# Substitutions in an antibody Fv against a C-deglycosylation enzyme beta subunit

The target was the beta subunit of a C-deglycosylation enzyme from Micrococcales, possibly a single domain of it.

Target sequence: MLASQIIEPGTLVATNDRVSVSVRMPWYRSLPLSSLTGIALSIDGVDVPRESITWKTTDGGSYLLDELAPRHDKWWFVLDSARIEGDLPDLPHGTEYEVHVHIGLHIPYLPVGEGFITIEEQDKKTMEMQMAL

Starting Fv: VH: DVQLQESGPSLVKPSQTLSLTCSVTGDSKNSIRRSWIRKFPGNRLEYMGYVTLRGNTYYNPSLKSRISITRDTSKNQYYLDLNSVTTEDTATYYCANGGLDYWGQGTLVTVSA VL: DIVLTQSPATLSVTPGNSVSLSCRASQSVHFTLHWYQQKSHESPRLLIKYSSTLESGIPSRFSGSGSGTDFTLSINSVETEDFGMYFCQQSDSYPYTFGGGTKLEIK

Folding the sequences together gives this model.
């Protein structure tokens, strides 16, 4: 599985009291955003509030987690990164943080009962906070 | 390994301020949040609040008018002040990291005349 | 505040048997539900983070499951060192809240 390759190293950024990191698809095929069933992000064990998390696509789209379920028209491609971003103030630059990402996915072409096969994957990486871009 | 140690008085009189210190050792990097939690007789746990690296705070609304959490980064210490205590504030007090993954040993504080 | 209700309050078990402990939330906490063990005269010890992720150094006989409002901690083949209190805790929103605990005791 690709779980240990979800978090892209060197992509941790904090600016304007928000933290963000880039993530890669933990599945071997691209999936629509409606496949995302859950996302958690934590920094040194401290959770980013779920209601503040936005999912950002390479084409400039930005979605709150509760906006993802109907997005059959937008995709997370295996060759592209997405950014997850949310509220967590007071993260100084120049030090390392442990980043933990938990992602749940429906696999829409693998039905089971009244739903779909679901996977949950997670990744942890220690990395330095980068300068704001 | 990170170790947290609570210190302060074990007995406080009603209407006084309860003041505790959390000392941290073995941590080459300060935690981004330091939390205080208390456990009442009868095993009820209550999250009290946290302080950040810059000194910003969150306080449980149940305590907001009475609680103060501060830090001294040069000493690697964190402080809890709880004003106007009553016997209902009798509890074991813990300091912990923001993710509640590392806890101190706890210190029992009794509020009694 | 999100209320976490644990059941049963007390669970008596003979070592070697398996048990399950329940935690129910008053509203969805998604998967941000964590489990702690607290033995007499000790501080809480994190066992499981995010419903099902076993913390480093925790024996594999512990496992967790659930999402939304219903969560379970399972202990397969209970050992004598497992007796004590177990708490669930949510981090979906502040203030963080804890369940009332389940006491695991020898039968």

Binder residues carry the prefix H: (heavy chain) or L: (light chain), and target residues carry none. Numbering is sequential along each chain. All structures and binding effects came from computation, with nothing measured.

The site combined a stretch of sheet, including Gly38, Ala40, His100, His102 and Gln122, with loops bearing Asp44, Asp47 and Asp90 and a helical Arg50. The heavy chain lay over Val46 and the Asp90 loop, while the light chain covered the sheet, Asp47 and Arg50. Each mutant was compared with the baseline, the best design up to that point.

## L:His30→Glu + L:Thr53→Asn

Applied to the starting Fv, this pair was predicted to benefit binding. In CDR-L1, L:His30 had hydrogen-bonded to Arg50. Glutamate formed a salt bridge there, touched Gly38 and hydrogen-bonded to the Ile39 backbone, while neighbouring L:Phe31 reached Ile103. In CDR-L2, L:Asn53 kept the hydrogen bond to Gln122 with less packing. The new charge pair was the likelier source of the gain, though it was not tested alone. Both substitutions entered the baseline.

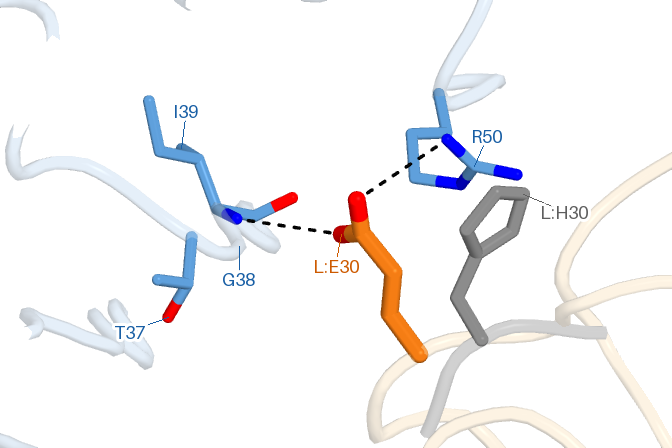
L:His30→Glu beside Gly38, Ile39 and Arg50, with the old side chain gray, the new one orange and target residues blue. Only one of the repeated predictions is pictured each time, with dashes for its possible hydrogen bonds; the discussion ignores those that don't recur across predictions.

## H:Asn56→Ser + L:Ser52→Lys

This mutant showed better predicted binding. H:Asn56, in CDR-H2, had by now only grazed Asp90, whereas serine hydrogen-bonded to it. L:Ser52, in CDR-L2, had been marginally in contact with Gln122, and the longer, positive lysine formed a salt bridge with Glu120. Either new partner for a target carboxylate could have helped, and both were carried forward.

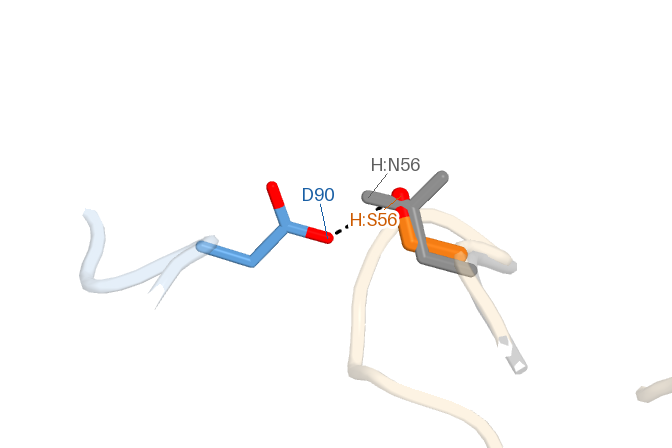
H:Asn56→Ser next to Asp90.

## H:Lys29→Ser + L:Asp92→Arg

With these substitutions, modelled association was strongly disfavored relative to the baseline. H:Lys29, in CDR-H1, had made a salt bridge with Asp44 and a hydrogen bond to the Glu96 backbone, and serine held neither. In CDR-L3, L:Arg92 kept its backbone hydrogen bond to Arg50 but replaced a salt bridge with like charges in close proximity. Lost attraction and added repulsion probably compounded, and the pair was dropped.

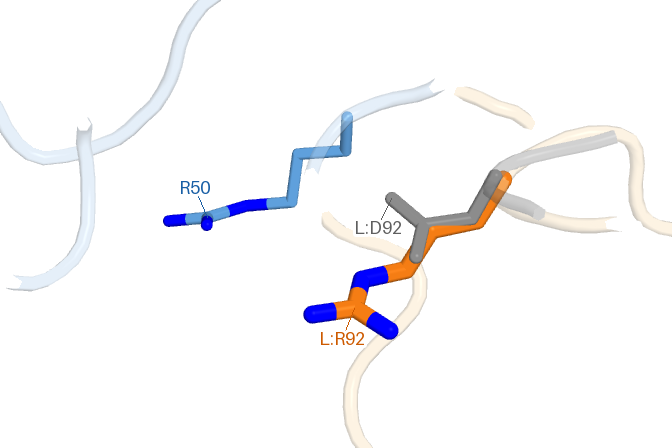
L:Asp92→Arg next to Arg50.

## H:Arg33→Pro + H:Gly99→Asp

These changes appeared to impair predicted binding severely. H:Arg33, in CDR-H1, had rested against Val46 and hydrogen-bonded to the Pro89 backbone, while H:Gly99, in CDR-H3, had skimmed Gly45 and Val46. The mutant could not be placed reliably, so its contacts were unknown. Proline cannot donate that hydrogen bond, and aspartate may have been unwelcome beside an acidic loop. Neither was kept.

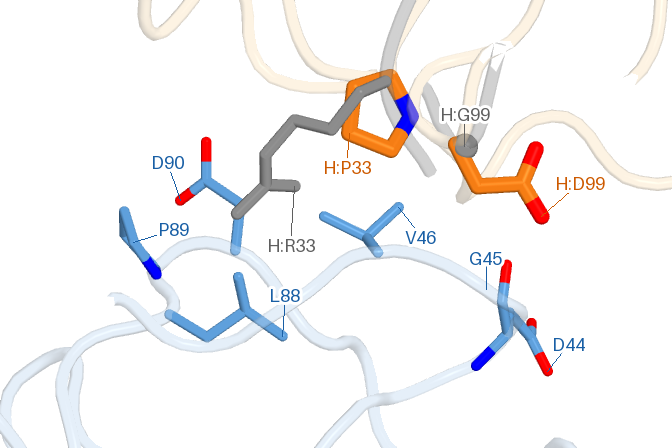
H:Arg33→Pro + H:Gly99→Asp laid onto the earlier pose, with Asp44, Gly45, Val46 and Pro89.

## L:His34→Ser + L:Asn53→Gln

For computed binding, this pair was roughly neutral. L:His34, in CDR-L1, had only brushed Asp47, and serine made no lasting contact. L:Gln53 gave up the Gln122 hydrogen bond for faint contacts with His100, His102 and Gln122, and L:Phe31 lost touch with Ile39. These interactions seemed to contribute little. The baseline stood.

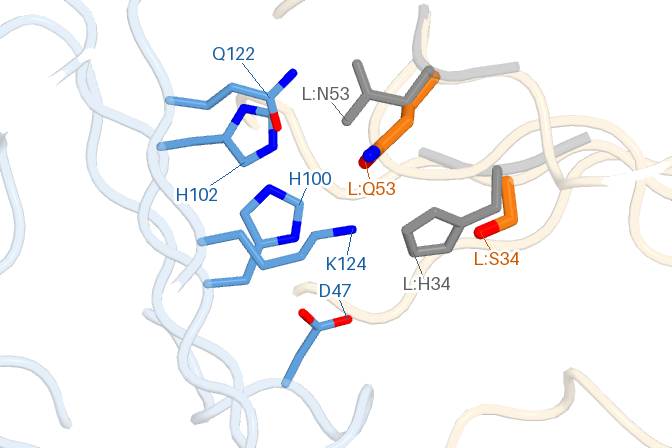
L:His34→Ser + L:Asn53→Gln near Asp47, His100, His102 and Gln122.

## H:Asn30→Pro + H:Arg54→Lys + L:Asp92→Thr

Together these yielded a binder predicted to be tighter. H:Pro30, like the asparagine, had no stable target contact, but adjacent H:Lys29 gained one with Thr95. In CDR-H2, H:Lys54 stayed against Asp90 without arginine's salt bridge. L:Thr92 kept the backbone hydrogen bond and packing with Arg50, also without a salt bridge.

The contacts did not readily explain a gain that came with losing these charge pairs, although proline may have steadied CDR-H1. All three substitutions joined the baseline.

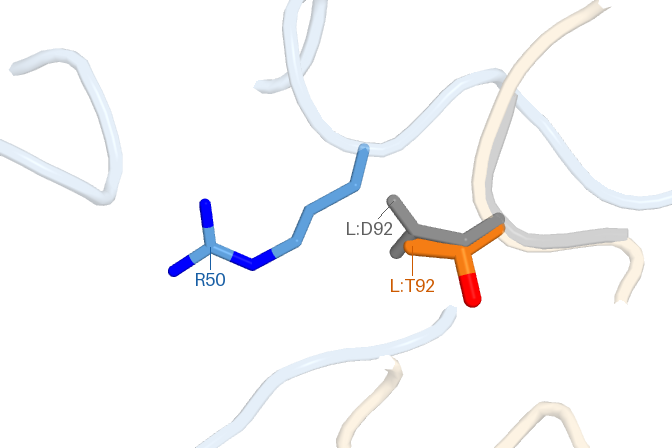
L:Asp92→Thr beside Arg50.

## L:Thr92→Gly + L:Ser93→Asp

This CDR-L3 pair was predicted to be detrimental. Glycine preserved the backbone hydrogen bond but had no side chain to lay against Arg50. L:Ser93 had been at the fringe of Glu51, where aspartate now put one negative charge near another. H:Lys29 also left Thr95. Reduced packing and repulsion were both plausible causes, and the mutant was set aside.

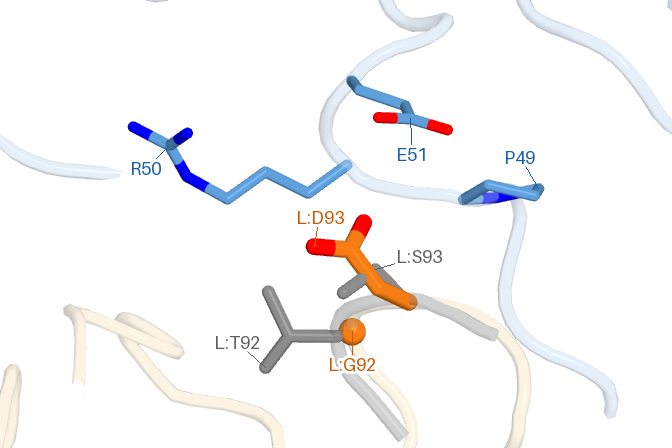
L:Thr92→Gly + L:Ser93→Asp with Pro49, Arg50 and Glu51.

## L:Phe31→Asp + L:Ser91→Asn + L:Tyr94→Pro

This mutant showed far poorer predicted binding. L:Phe31 had covered Gly38, His102, Ile103, Gly104 and Glu120. In CDR-L3, L:Ser91 had hydrogen-bonded to Asp47 and L:Tyr94 had leaned on Pro49. No dependable pose emerged for the mutant. A small acid would be a poor replacement for a ring lying on the sheet near Glu120, but blame could not be apportioned. None was retained.

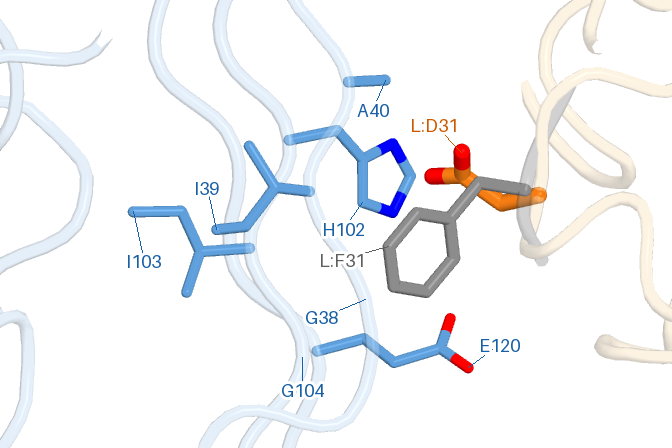
L:Phe31→Asp laid onto the earlier pose, with Gly38, His102, Ile103, Gly104 and Glu120.

## L:Phe31→Lys + L:Tyr50→Arg

For this mutant, computed association was heavily disfavored against the baseline. L:Tyr50, in CDR-L2, had hydrogen-bonded to Ser42 and Asp47 and lain against His100. The Fv shifted, neither new side chain held a contact, and L:Glu30 lost its bond to Ile39. Removing both rings from the sheet presumably unseated the light chain. The baseline was unchanged.

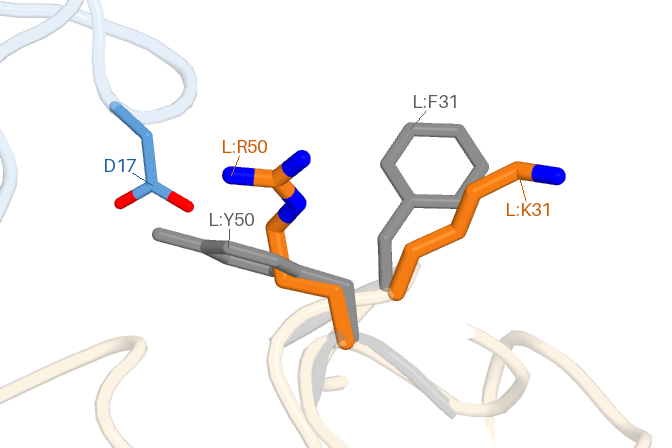
L:Phe31→Lys + L:Tyr50→Arg, with the old binder laid onto the new pose and Asp17 drawn.

## H:Gly98→Pro + L:Asn53→Ser

This pair appeared to have little effect on predicted binding. In CDR-H3, H:Pro98 remained peripheral, grazing Asp44 as well as Val46. L:Ser53 preserved the hydrogen bond to Gln122. H:Ile32 gained contact with Asp44, while H:Lys29 left Thr95 and framework L:Lys49 lost a hydrogen bond to the Gly45 backbone. These changes were evidently minor or offsetting, and the pair was not adopted.

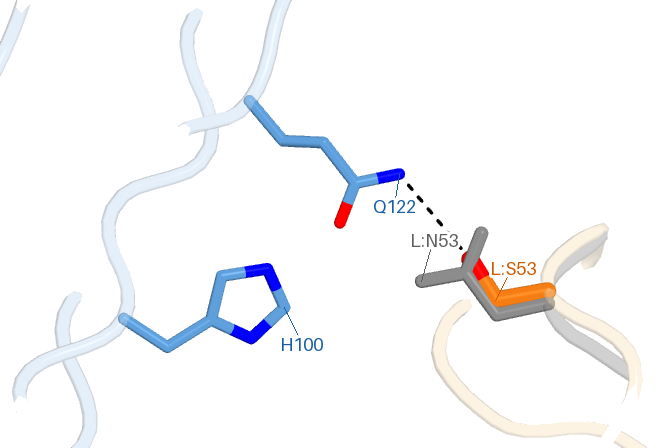
L:Asn53→Ser near His100 and Gln122.

## L:Phe31→Leu + L:Tyr50→Phe + L:Asn53→Leu

For modelled binding, this set was highly detrimental. L:Leu31 touched Gly38, Ile39 and His102 but no longer reached Ile103, Gly104 or Glu120. L:Phe50 sat on Ala40, His100 and His102, lacking the hydroxyl that had bonded to Ser42 and Asp47. L:Leu53 merely rested against Gln122. L:His34 gained a hydrogen bond to Asp47, while L:Glu30 lost its bond to Ile39. Hydrophobicity alone apparently could not replace ring coverage and polar contacts, and the set was discarded.

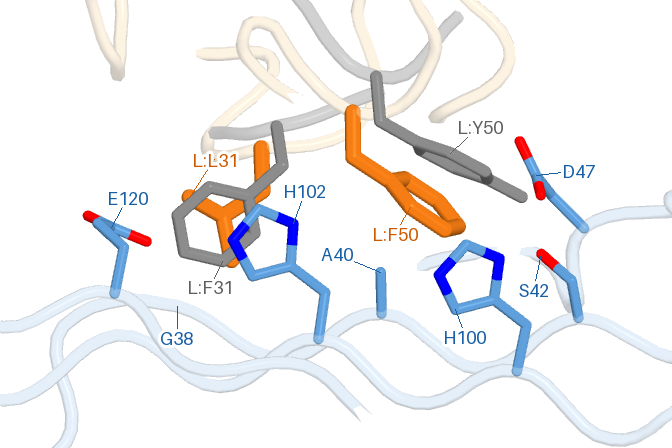
L:Phe31→Leu + L:Tyr50→Phe with Gly38, Ser42, Asp47, His100 and His102.

## H:Gly55→Leu + H:Gly98→Glu

These substitutions yielded a looser predicted binder. H:Leu55, in CDR-H2, stayed as marginal to Asp90 as glycine had been. H:Glu98 pressed against Val46 but brought its charge close to Asp44, and H:Ile32 lost contact with Ile43 and Tyr97. Since proline had been tolerated at H:98, repulsion was a reasonable suspect, though losing H:Gly55 could also have strained its loop. Neither was carried forward.

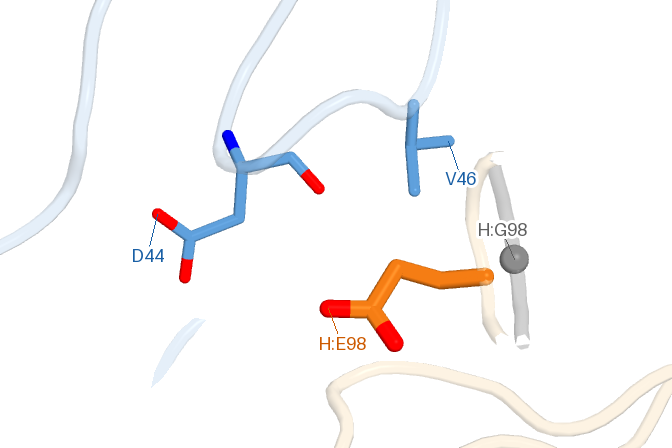
H:Gly98→Glu beside Asp44 and Val46.

## L:Glu30→His + L:Asn53→Asp + L:Tyr94→Arg

This combination was predicted to be very detrimental. The restored L:His30 hydrogen-bonded to Arg50 but lacked the salt bridge and the Ile39 backbone bond, and L:Phe31 withdrew from Ile103. L:Asp53 still bonded to Gln122, whereas L:Arg94 gave up the Pro49 contact and found no replacement. L:Tyr50 also lost packing against Asp47. The result supported glutamate at L:30 without isolating it, and the baseline held.

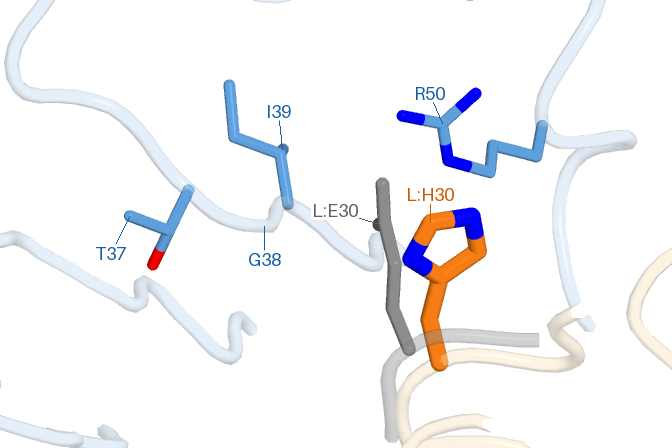
L:Glu30→His with Gly38, Ile39 and Arg50.

## H:Thr52→Asn + L:Tyr94→Ser

This mutant showed poorer computed binding. H:Thr52, in CDR-H2, had hydrogen-bonded to Asp90, but asparagine lay against Pro89 instead. H:Arg33 lost its hold on Leu88 and the Pro89 backbone, and H:Ile32 traded Tyr97 for Leu88 and Pro89. L:Ser94 did not maintain the Pro49 contact. The added loop packing seemingly failed to cover these losses, and both substitutions were dropped.

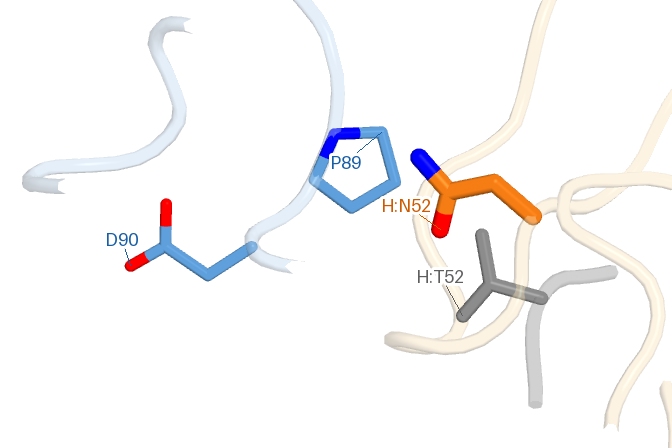
H:Thr52→Asn beside Pro89 and Asp90.

## H:Thr52→Leu + L:Thr32→Ser + L:Asn53→Phe

Here, predicted association was disfavored relative to the baseline. H:Leu52 lay against Pro89 and Asp90 with no hydrogen bond, and H:Arg33 again lost Leu88 and Pro89. In CDR-L1, L:Ser32 kept a faint contact with Ala40 but not Asp47. L:Phe53 exchanged its hydrogen bond for packing against His102 and Gln122. The recurring disruption suggested that the small hydroxyl side chain at H:52 helped seat the Asp90 loop. The mutant was not kept.

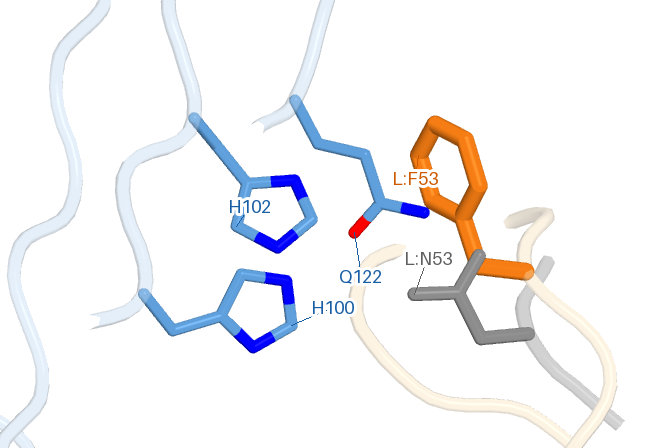
L:Asn53→Phe with His100, His102 and Gln122.

## H:Gly99→Ser + L:Tyr50→Arg

This pair appeared to leave modelled binding about the same. H:Ser99 settled against Gly45. L:Arg50 lay along Ala40, His100 and His102, hydrogen-bonded to Ser42 and His100, and formed a salt bridge with Asp47. With L:Phe31 present, arginine could apparently take over tyrosine's role. This pointed to L:Phe31→Lys, or its combination with arginine, as the cause of the earlier shift in pose. The baseline was retained.

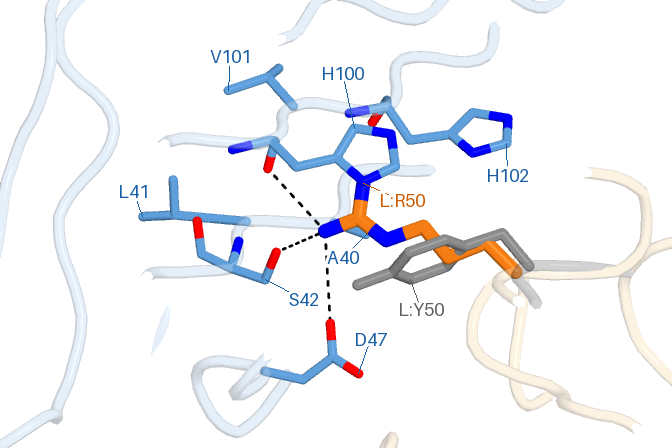
L:Tyr50→Arg with Ala40, Ser42, Asp47, His100 and His102.

## The best design and what the target wants

The best design carried H:Asn30→Pro + H:Arg54→Lys + H:Asn56→Ser + L:His30→Glu + L:Ser52→Lys + L:Thr53→Asn + L:Asp92→Thr. It was predicted to bind far better than the starting Fv, with a confidently modelled interface.

Final Fv: VH: DVQLQESGPSLVKPSQTLSLTCSVTGDSKPSIRRSWIRKFPGNRLEYMGYVTLKGSTYYNPSLKSRISITRDTSKNQYYLDLNSVTTEDTATYYCANGGLDYWGQGTLVTVSA VL: DIVLTQSPATLSVTPGNSVSLSCRASQSVEFTLHWYQQKSHESPRLLIKYSKNLESGIPSRFSGSGSGTDFTLSINSVETEDFGMYFCQQSTSYPYTFGGGTKLEIK

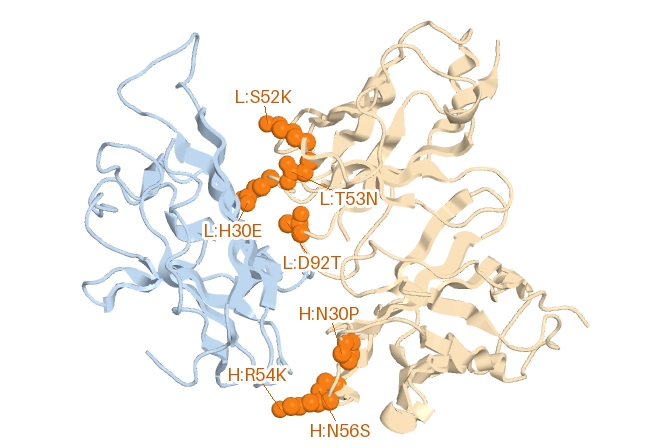
The whole final complex, with the target pale blue, the binder pale orange and side chains that differ from the start as orange spheres.

Substitutions always came in groups, so preferences at single positions remained inferences. On the light chain, the predictions favored phenylalanine at L:31 over the sheet, and a large hydrogen-bond donor at L:50, tyrosine or arginine, for Ser42 and Asp47. They also favored glutamate at L:30 and threonine at L:92 for Arg50, lysine at L:52 for Glu120, and tyrosine at L:94 for Pro49. L:53 tolerated several neutral polar side chains.

On the heavy chain, they favored lysine at H:29 for Asp44, arginine at H:33 for the Pro89 backbone, and small hydroxyl side chains at H:52 and H:56 for Asp90. H:Ile32, never varied, supplied hydrophobic contact with Ile43, Val46, Leu91 and Tyr97.

The predictions argued against acids near Asp44 or Glu51, a positive charge facing Arg50, removing the ring at L:31, and trading the hydrogen bonds at L:50 or H:52 for purely hydrophobic contact.